# Design review: a minibinder against 3-dehydroquinate dehydratase

The starting design was a 90-residue minibinder that laid its β-sheet against bacterial 3-dehydroquinate dehydratase. Nothing here was measured; all structures and outcomes were computed.

Target sequence: MTKTVFVLNGPNLNLLGKREPGIYGVATLDDIEASCKREAGQLELQIDFRQSNHEGDLVSWIQEAGEKNAYVLINPAAYSHTSVAIHDAIRSARVTVVEVHLSNIHAREAFRHHSHVSAVAKGVICGFGAEGYLLGLRALAAIAKEEENNGQSIKGA

Starting design: GRRIRRLTAAEAVAELRRIAARYNARILFEIYDERGYLRALFVRFNEPDPAIGRVILTPRDDGTLVVDLIYGERVFRAEFRGRRAILEER

A model of the two together, with the target as the first chain:
């Protein structure tokens, strides 16, 4: 019936809002999950929300999303800048991905200038805090809707 | 060189739409705040390989919204602030 989105969260995001919440102005990851589920209900999406500090878990979850014909909204955290493995998983699974980052002006170190994930994502949303996840879900819902409207013979072409 | 154009925000959105159409893409949504200022804009490229075409959205602390449309080696950056915008091919 409805399109599933795996919302995948990389390292350290389990600590959001537990340290210096006034500095980051960011809700906890549980708050983000609740907001994503509410938005998904309005968008007619199903959400599978996961977090891991382990690169391999994210790789395997991307493969699983591909096998289930799900989309991916991913905040790879630090792995954006280092993980060829996540890049290759997205490309090999041919999964539709939108990348999100919470980052603010304070996360602008030189080593964050390149993202391996952005090269294989349909779009990147960064700097919106928690709202970035909701924008990502809206983008994926719109893509799903277009595929539903166009897609009865298009996939076979 | 680089080409920089100073536009109204509405003219810049129209130009982004024309650039998107040139590269077989389309604007999926535009979100405006209560003042009518552009807050987010997302583009879908029909090209199946996302390494070829994608959009990047970045707000800045000063209230500027940056939208980058990337197609191959071509980068089109629009910076929106209030009802004004700067559009640059980088």
């Amino acid at each position: 019936m409805t399109k599933t989105v795996f919302v995948l969260n990389g390292p350290n995001l389990n600590l959001l809002g537990k340290r210096e919440p006034g500095i980051y102005g960011v809700a906890t990851l549980d708050d983000i999950e609740a907001s994503c589920k509410r938005e998904a209900g309005q968008l007619e999406l199903q959400i599978d929300f996961r977090q891991s500090n382990h690169e391999g878990d994210l790789v395997s979850w991307i493969q699983e999303a591909g096998e289930k014909n799900a989309y991916v909204l991913i905040n790879p955290a630090a792995y954006s800048h280092t993980s060829v493995a996540i890049h290759d998983a997205i490309r090999s699974a041919r999964v539709t991905v939108v990348e999100v980052h919470l980052s603010n002006i304070h996360a602008r170190e030189a080593f964050r200038h390149h993202s391996h994930v952005s090269a294989v994502a349909k779009g990147v949303i960064c700097g919106f805090g928690a709202e970035g996840y909701l924008l990502g879900l809206r983008a994926l819902a719109a893509i799903a809707k277009e595929e539903e409207n166009n897609g009865q013979s298009i996939k076979g072409a | 060189g680089r080409r920089i154009r100073r536009l109204t925000a509405a003219e810049a959105v129209a130009e982004l739409r024309r650039i998107a159409a040139r590269y077989n893409a389309r604007i999926l949504f535009e979100i405006y705040d209560e003042r009518g200022y552009l807050r987010a804009l997302f583009v879908r490229f029909n090209e199946p390989d996302p390494a070829i075409g994608r959009v990047i959205l970045t707000p800045r602390d000063d209230g500027t919204l940056v939208v980058d449309l990337i197609y191959g080696e071509r980068v089109f950056r629009a910076e929106f602030r209030g009802r004004r915008a700067i559009l640059e091919e980088r």

The binder's strand 4 paired with a target strand, with backbone hydrogen bonds from V55 and L57 to target V124 and C126. Strands 2 and 3 covered the target helix spanning E131 to E147, combining hydrophobic packing with salt bridges from binder R26, R39 and R44. The binder loop carrying E47, D49 and P50 met target R91 and A119 to K122.

## The loop and the paired strand

In round 1, the predicted change in binding for D49L was a large decrease. The binder's loop aspartate had formed a salt bridge with target R91, which leucine cannot do. The variant had no reliable placement on the target, suggesting that the charge pair helped locate the loop.

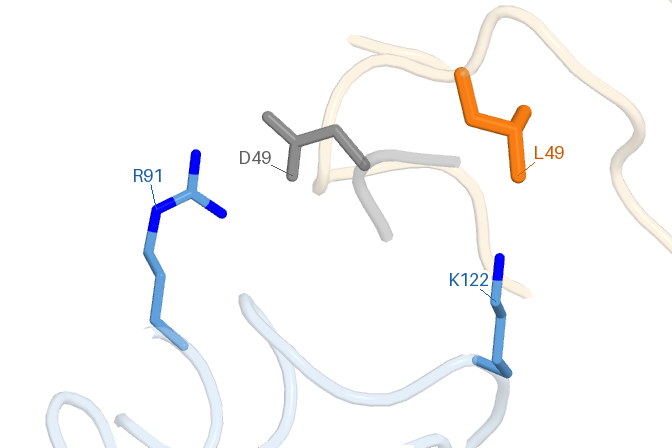
D49L overlaid on the earlier pose near target R91 and K122, with the old side chain gray, the new one orange and target residues blue. The close-ups each come from a single predicted structure, whose polar contacts are dashed; the text goes by what most predictions agree on, which may be fewer bonds.

Round 2 combined L57M and T64I, which basically pushed predicted binding upward. On strand 4, methionine kept leucine's backbone bonds to target V124 and C126 and its packing against I125 and F128. Binder position 64, on strand 5, made no lasting contact either way. The contacts did not explain the gain or single out either mutation. Both were carried forward.

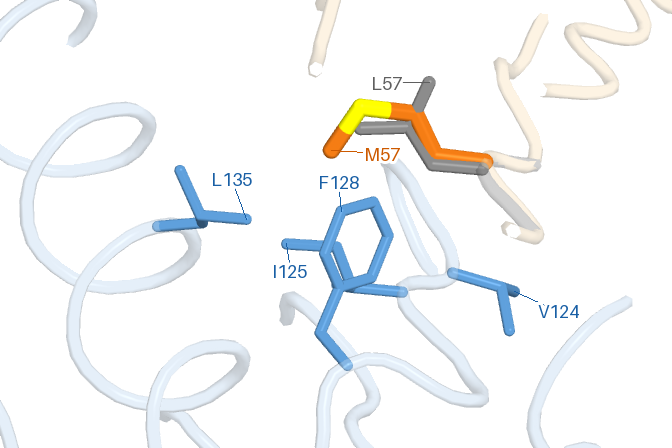
L57M beside target V124, I125, F128 and L135.

Predicted binding after F76Y, in round 3, was about the same as for the best design so far. Neither ring at this strand 6 position steadily touched the target, so the added hydroxyl had no evident partner there. A backbone hydrogen bond from binder P48 to target K122 disappeared at little apparent cost. The mutation was not kept.

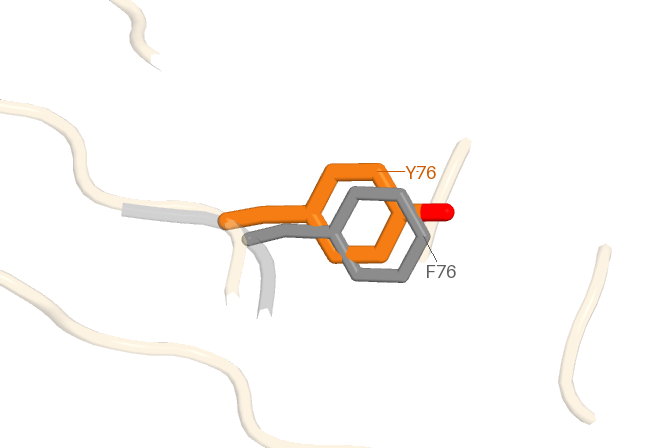
F76Y, with no target residue near enough to draw.

Round 4 modeled F42H with V55S, and the pair appeared to impair binding severely, leaving no dependable pose. Binder F42, on strand 3, had rested against target G123, I125 and A139, a nonpolar patch probably ill suited to histidine. Binder V55 had made backbone bonds to target K122 and V124; serine can make those too, but favors a strand less. Either change could have been responsible.

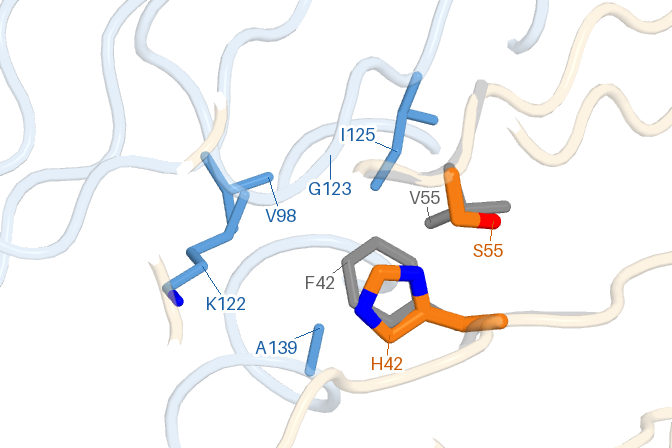
F42H and V55S overlaid on the earlier pose, with target V98, K122, G123, I125 and A139.

With M57L and F76Y in round 5, the predicted interaction was essentially undisturbed. The restored leucine made the same contacts as methionine, Y76 stayed off the target, and binder P48 again lost its bond to target K122. Since F76Y alone had changed little, leucine and methionine seemed nearly interchangeable at position 57. The best design so far retained M57 and F76.

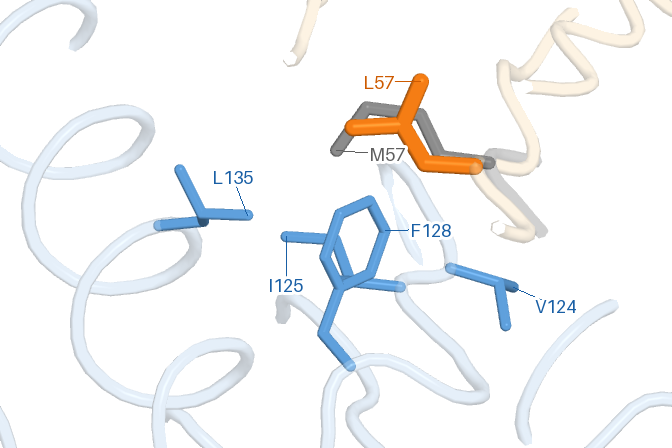
M57L beside target V124, I125, F128 and L135.

## The flanks of the interface

The E47N and P50E variant of round 6 was predicted to bind far worse. In the binder's loop, E47 had made a backbone hydrogen bond to target K122, and P50 had nestled against V120, A121 and K122. The variant could not be placed with confidence. Losing proline's rigid, nonpolar ring was a plausible cause, though this round did not separate the mutations.

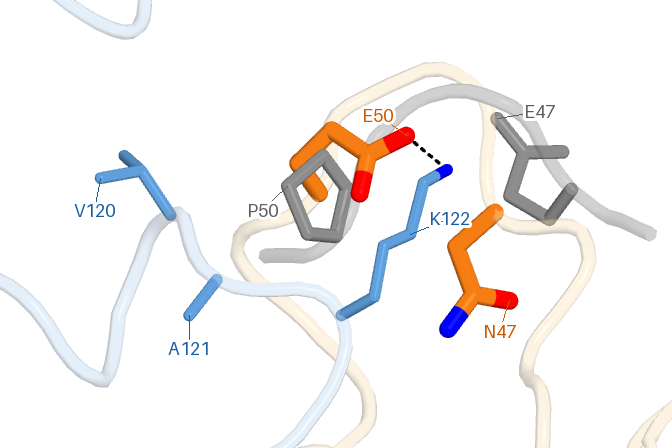
E47N and P50E near target V120, A121 and K122.

For R60H with L65V, in round 7, the computed effect on binding was a large decrease. Binder R60, on strand 4, had grazed target N104, and histidine brushed H106 as well. On strand 5, the shorter valine lost leucine's faint contact with target F128.

Elsewhere the binder gained contacts with target V98, N104 and H106, but its I31, R39 and A40 let go of target R138, E131 and L135, respectively. This suggested a costly shift away from the helix, attributable to neither mutation individually.

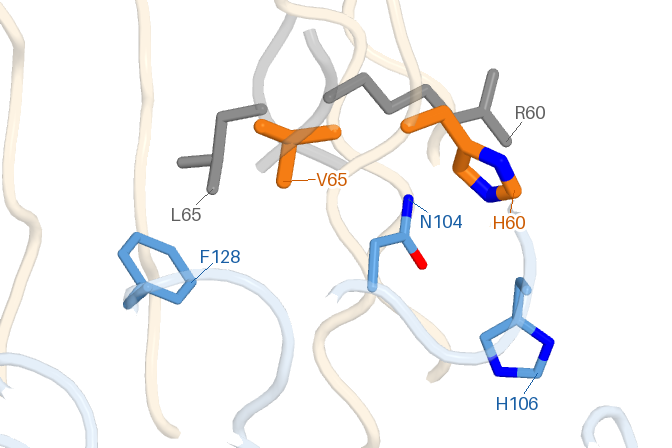
R60H and L65V with target N104, H106 and F128.

In round 8, R26Y and L28N together drove predicted binding sharply downward, and no trustworthy pose remained. On strand 2, binder R26 had packed against target E146 and formed a salt bridge with it, while binder L28 had touched target A142. Tyrosine removed the positive charge and asparagine made a hydrophobic contact polar, so either could have loosened the hold on the helix.

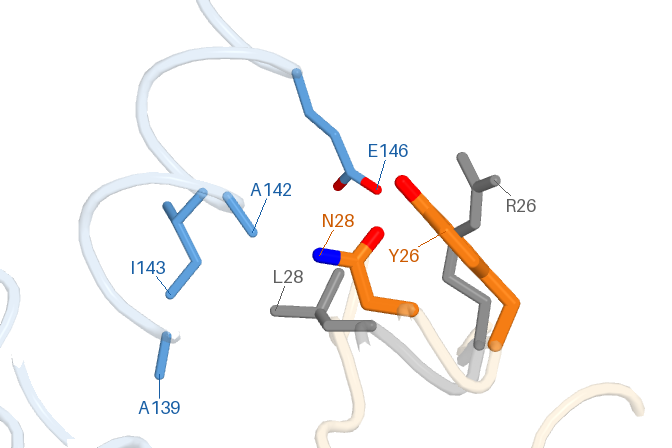
R26Y and L28N overlaid on the earlier pose, with target A139, A142, I143 and E146.

Binding after P50R, in round 9, was predicted to be much weaker. Where proline had fitted against target V120, A121 and K122, arginine found no stable contact, and neighboring binder P48 lost its bond to K122. A long, flexible side chain apparently could not replace the compact ring that shaped this loop.

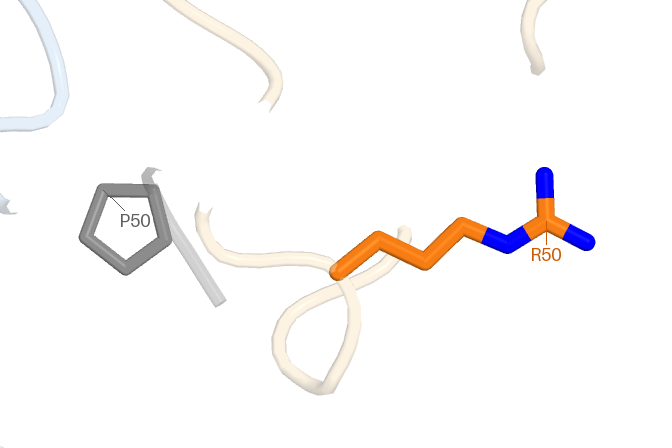
P50R with the old binder overlaid on the new pose and no target residue near enough to draw.

## The helix-facing sheet and the adjoining loop

Round 10 modeled R39F with F42L, which appeared to impair binding greatly and left the binder's placement uncertain. On strand 3, the first mutation removed the charge that had paired with target E131. The second put a smaller, branched side chain where a flat ring had covered target G123, I125 and A139. Their separate costs were unresolved.

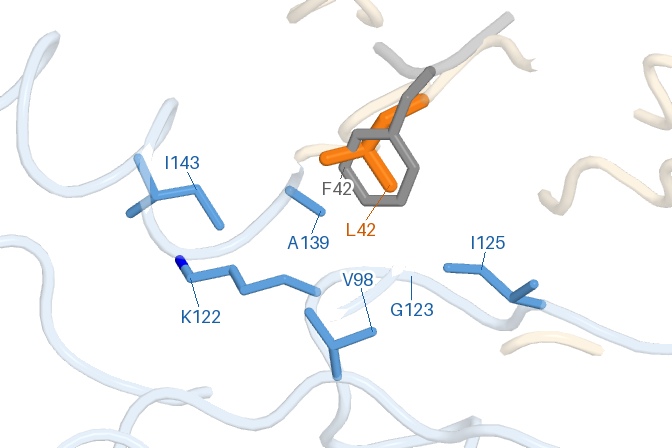
F42L among target V98, K122, G123, I125, A139 and I143.

With F42Y alone, in round 11, the predicted interaction was badly undermined, and no convincing pose emerged. Tyrosine kept the ring that had met target G123, I125 and A139 and added only a hydroxyl. The patch probably lacked either room or a hydrogen-bonding partner for it. A close fit to phenylalanine would also agree with the histidine and leucine variants, although both carried second mutations.

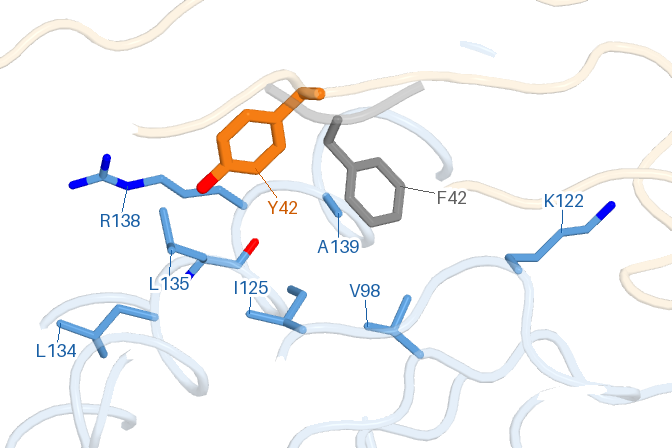
F42Y overlaid on the earlier pose, with target residues including V98, I125, L135 and A139.

The F29S and I56F variant of round 12 was expected to bind far worse. Binder F29, on strand 2, had lain against target R138 and A139, and binder I56, on strand 4, against target V124. Serine may have left a gap, or phenylalanine may have crowded the paired strands. Without a reliable pose, neither explanation could be preferred.

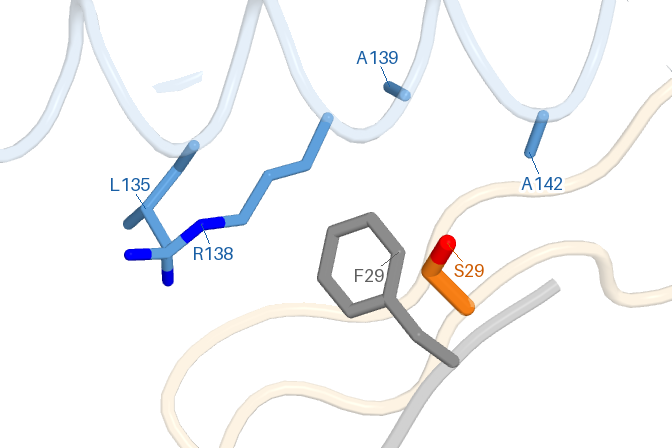
F29S beside target L135, R138, A139 and A142.

In round 13, the predicted change in binding for D49Q was a steep decrease, again without a dependable pose. Glutamine can form hydrogen bonds but cannot reproduce the loop's salt bridge to target R91. Together with D49L, this suggested that polarity alone was insufficient and that aspartate's charge, perhaps also its short reach, mattered.

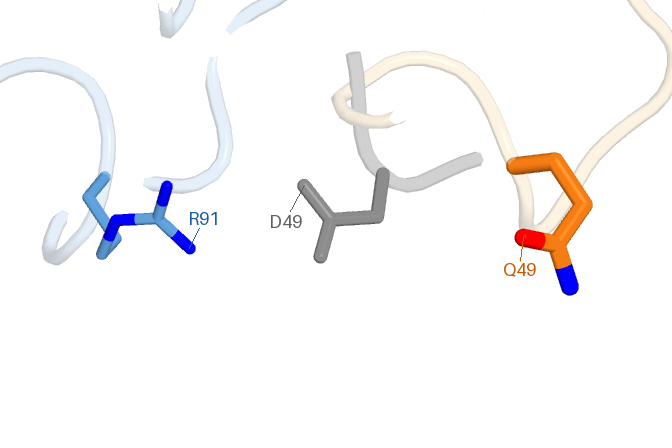
D49Q overlaid on the earlier pose beside target R91.

Round 14 tried I31Y, which pushed modeled binding far downward. On strand 2, tyrosine kept isoleucine's contact with target R138 and also reached L135, yet binder V55 lost its backbone bond to target K122. The larger ring may have gained its extra contact by disturbing how the sheet sat.

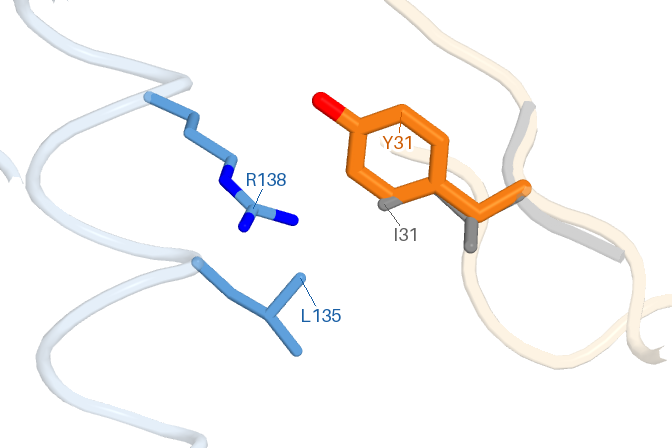
I31Y against target L135 and R138.

## Either end of the paired strand

Predicted binding after P50E, in round 15, was far weaker. Without the proline against target V120, A121 and K122, the binder had no credible placement. This mutation was therefore damaging even without E47N. Since both charges fared poorly here, loss of proline's shape and nonpolar surface seemed a likelier cause than the sign of the charge.

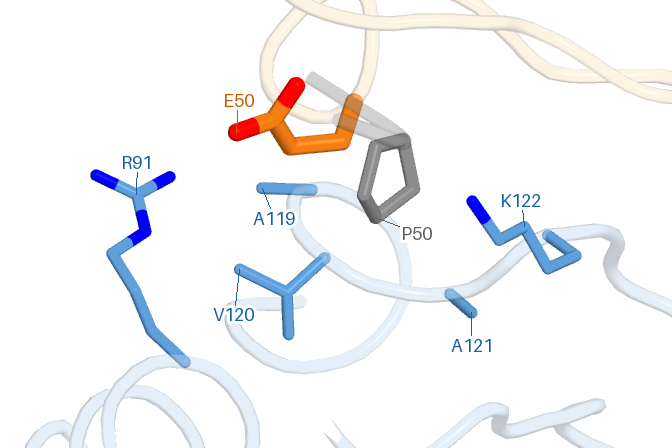
P50E near target R91, A119, V120, A121 and K122.

Round 16 modeled P59L, and it appeared to enhance binding greatly. On strand 4, proline had rested against target G127 and F128. Leucine gave up G127, kept F128 and added a backbone hydrogen bond with target C126, while binder M57 gained contact with target L135. Unlike proline, leucine has a backbone NH to donate, which probably let the strand pairing extend. The mutation was kept.

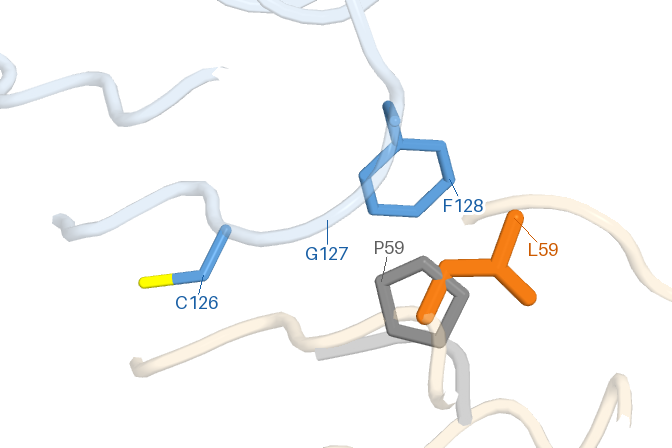
P59L beside target C126, G127 and F128.

## The whole interface

The best design overall carried L57M, T64I and P59L, and was predicted to bind far better than the start, with a confidently modeled interface.

Final design: GRRIRRLTAAEAVAELRRIAARYNARILFEIYDERGYLRALFVRFNEPDPAIGRVIMTLRDDGILVVDLIYGERVFRAEFRGRRAILEER

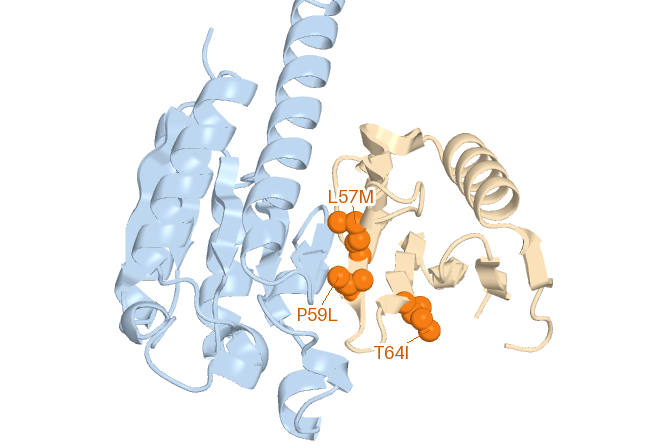
The final complex, with the target pale blue, the binder pale orange and the side chains from L57M, T64I and P59L as orange spheres.

The predictions favored a binder that paired its backbone with target K122, V124 and C126 through positions 55, 57 and 59, with methionine or leucine at 57 and an NH-bearing hydrophobic residue, here leucine, at 59. They favored phenylalanine at binder position 42, aspartate at 49 opposite target R91, and proline at 50. Hydrophobic binder L28 and F29, and R26 and R39 facing the helix's glutamates, also looked worth keeping, though they were changed only in paired mutations.

The predictions argued against neutralizing position 49, placing a charge at 50, or putting tyrosine at 31 or 42. They also disfavored trading the grip on the target helix for extra contacts near target N104.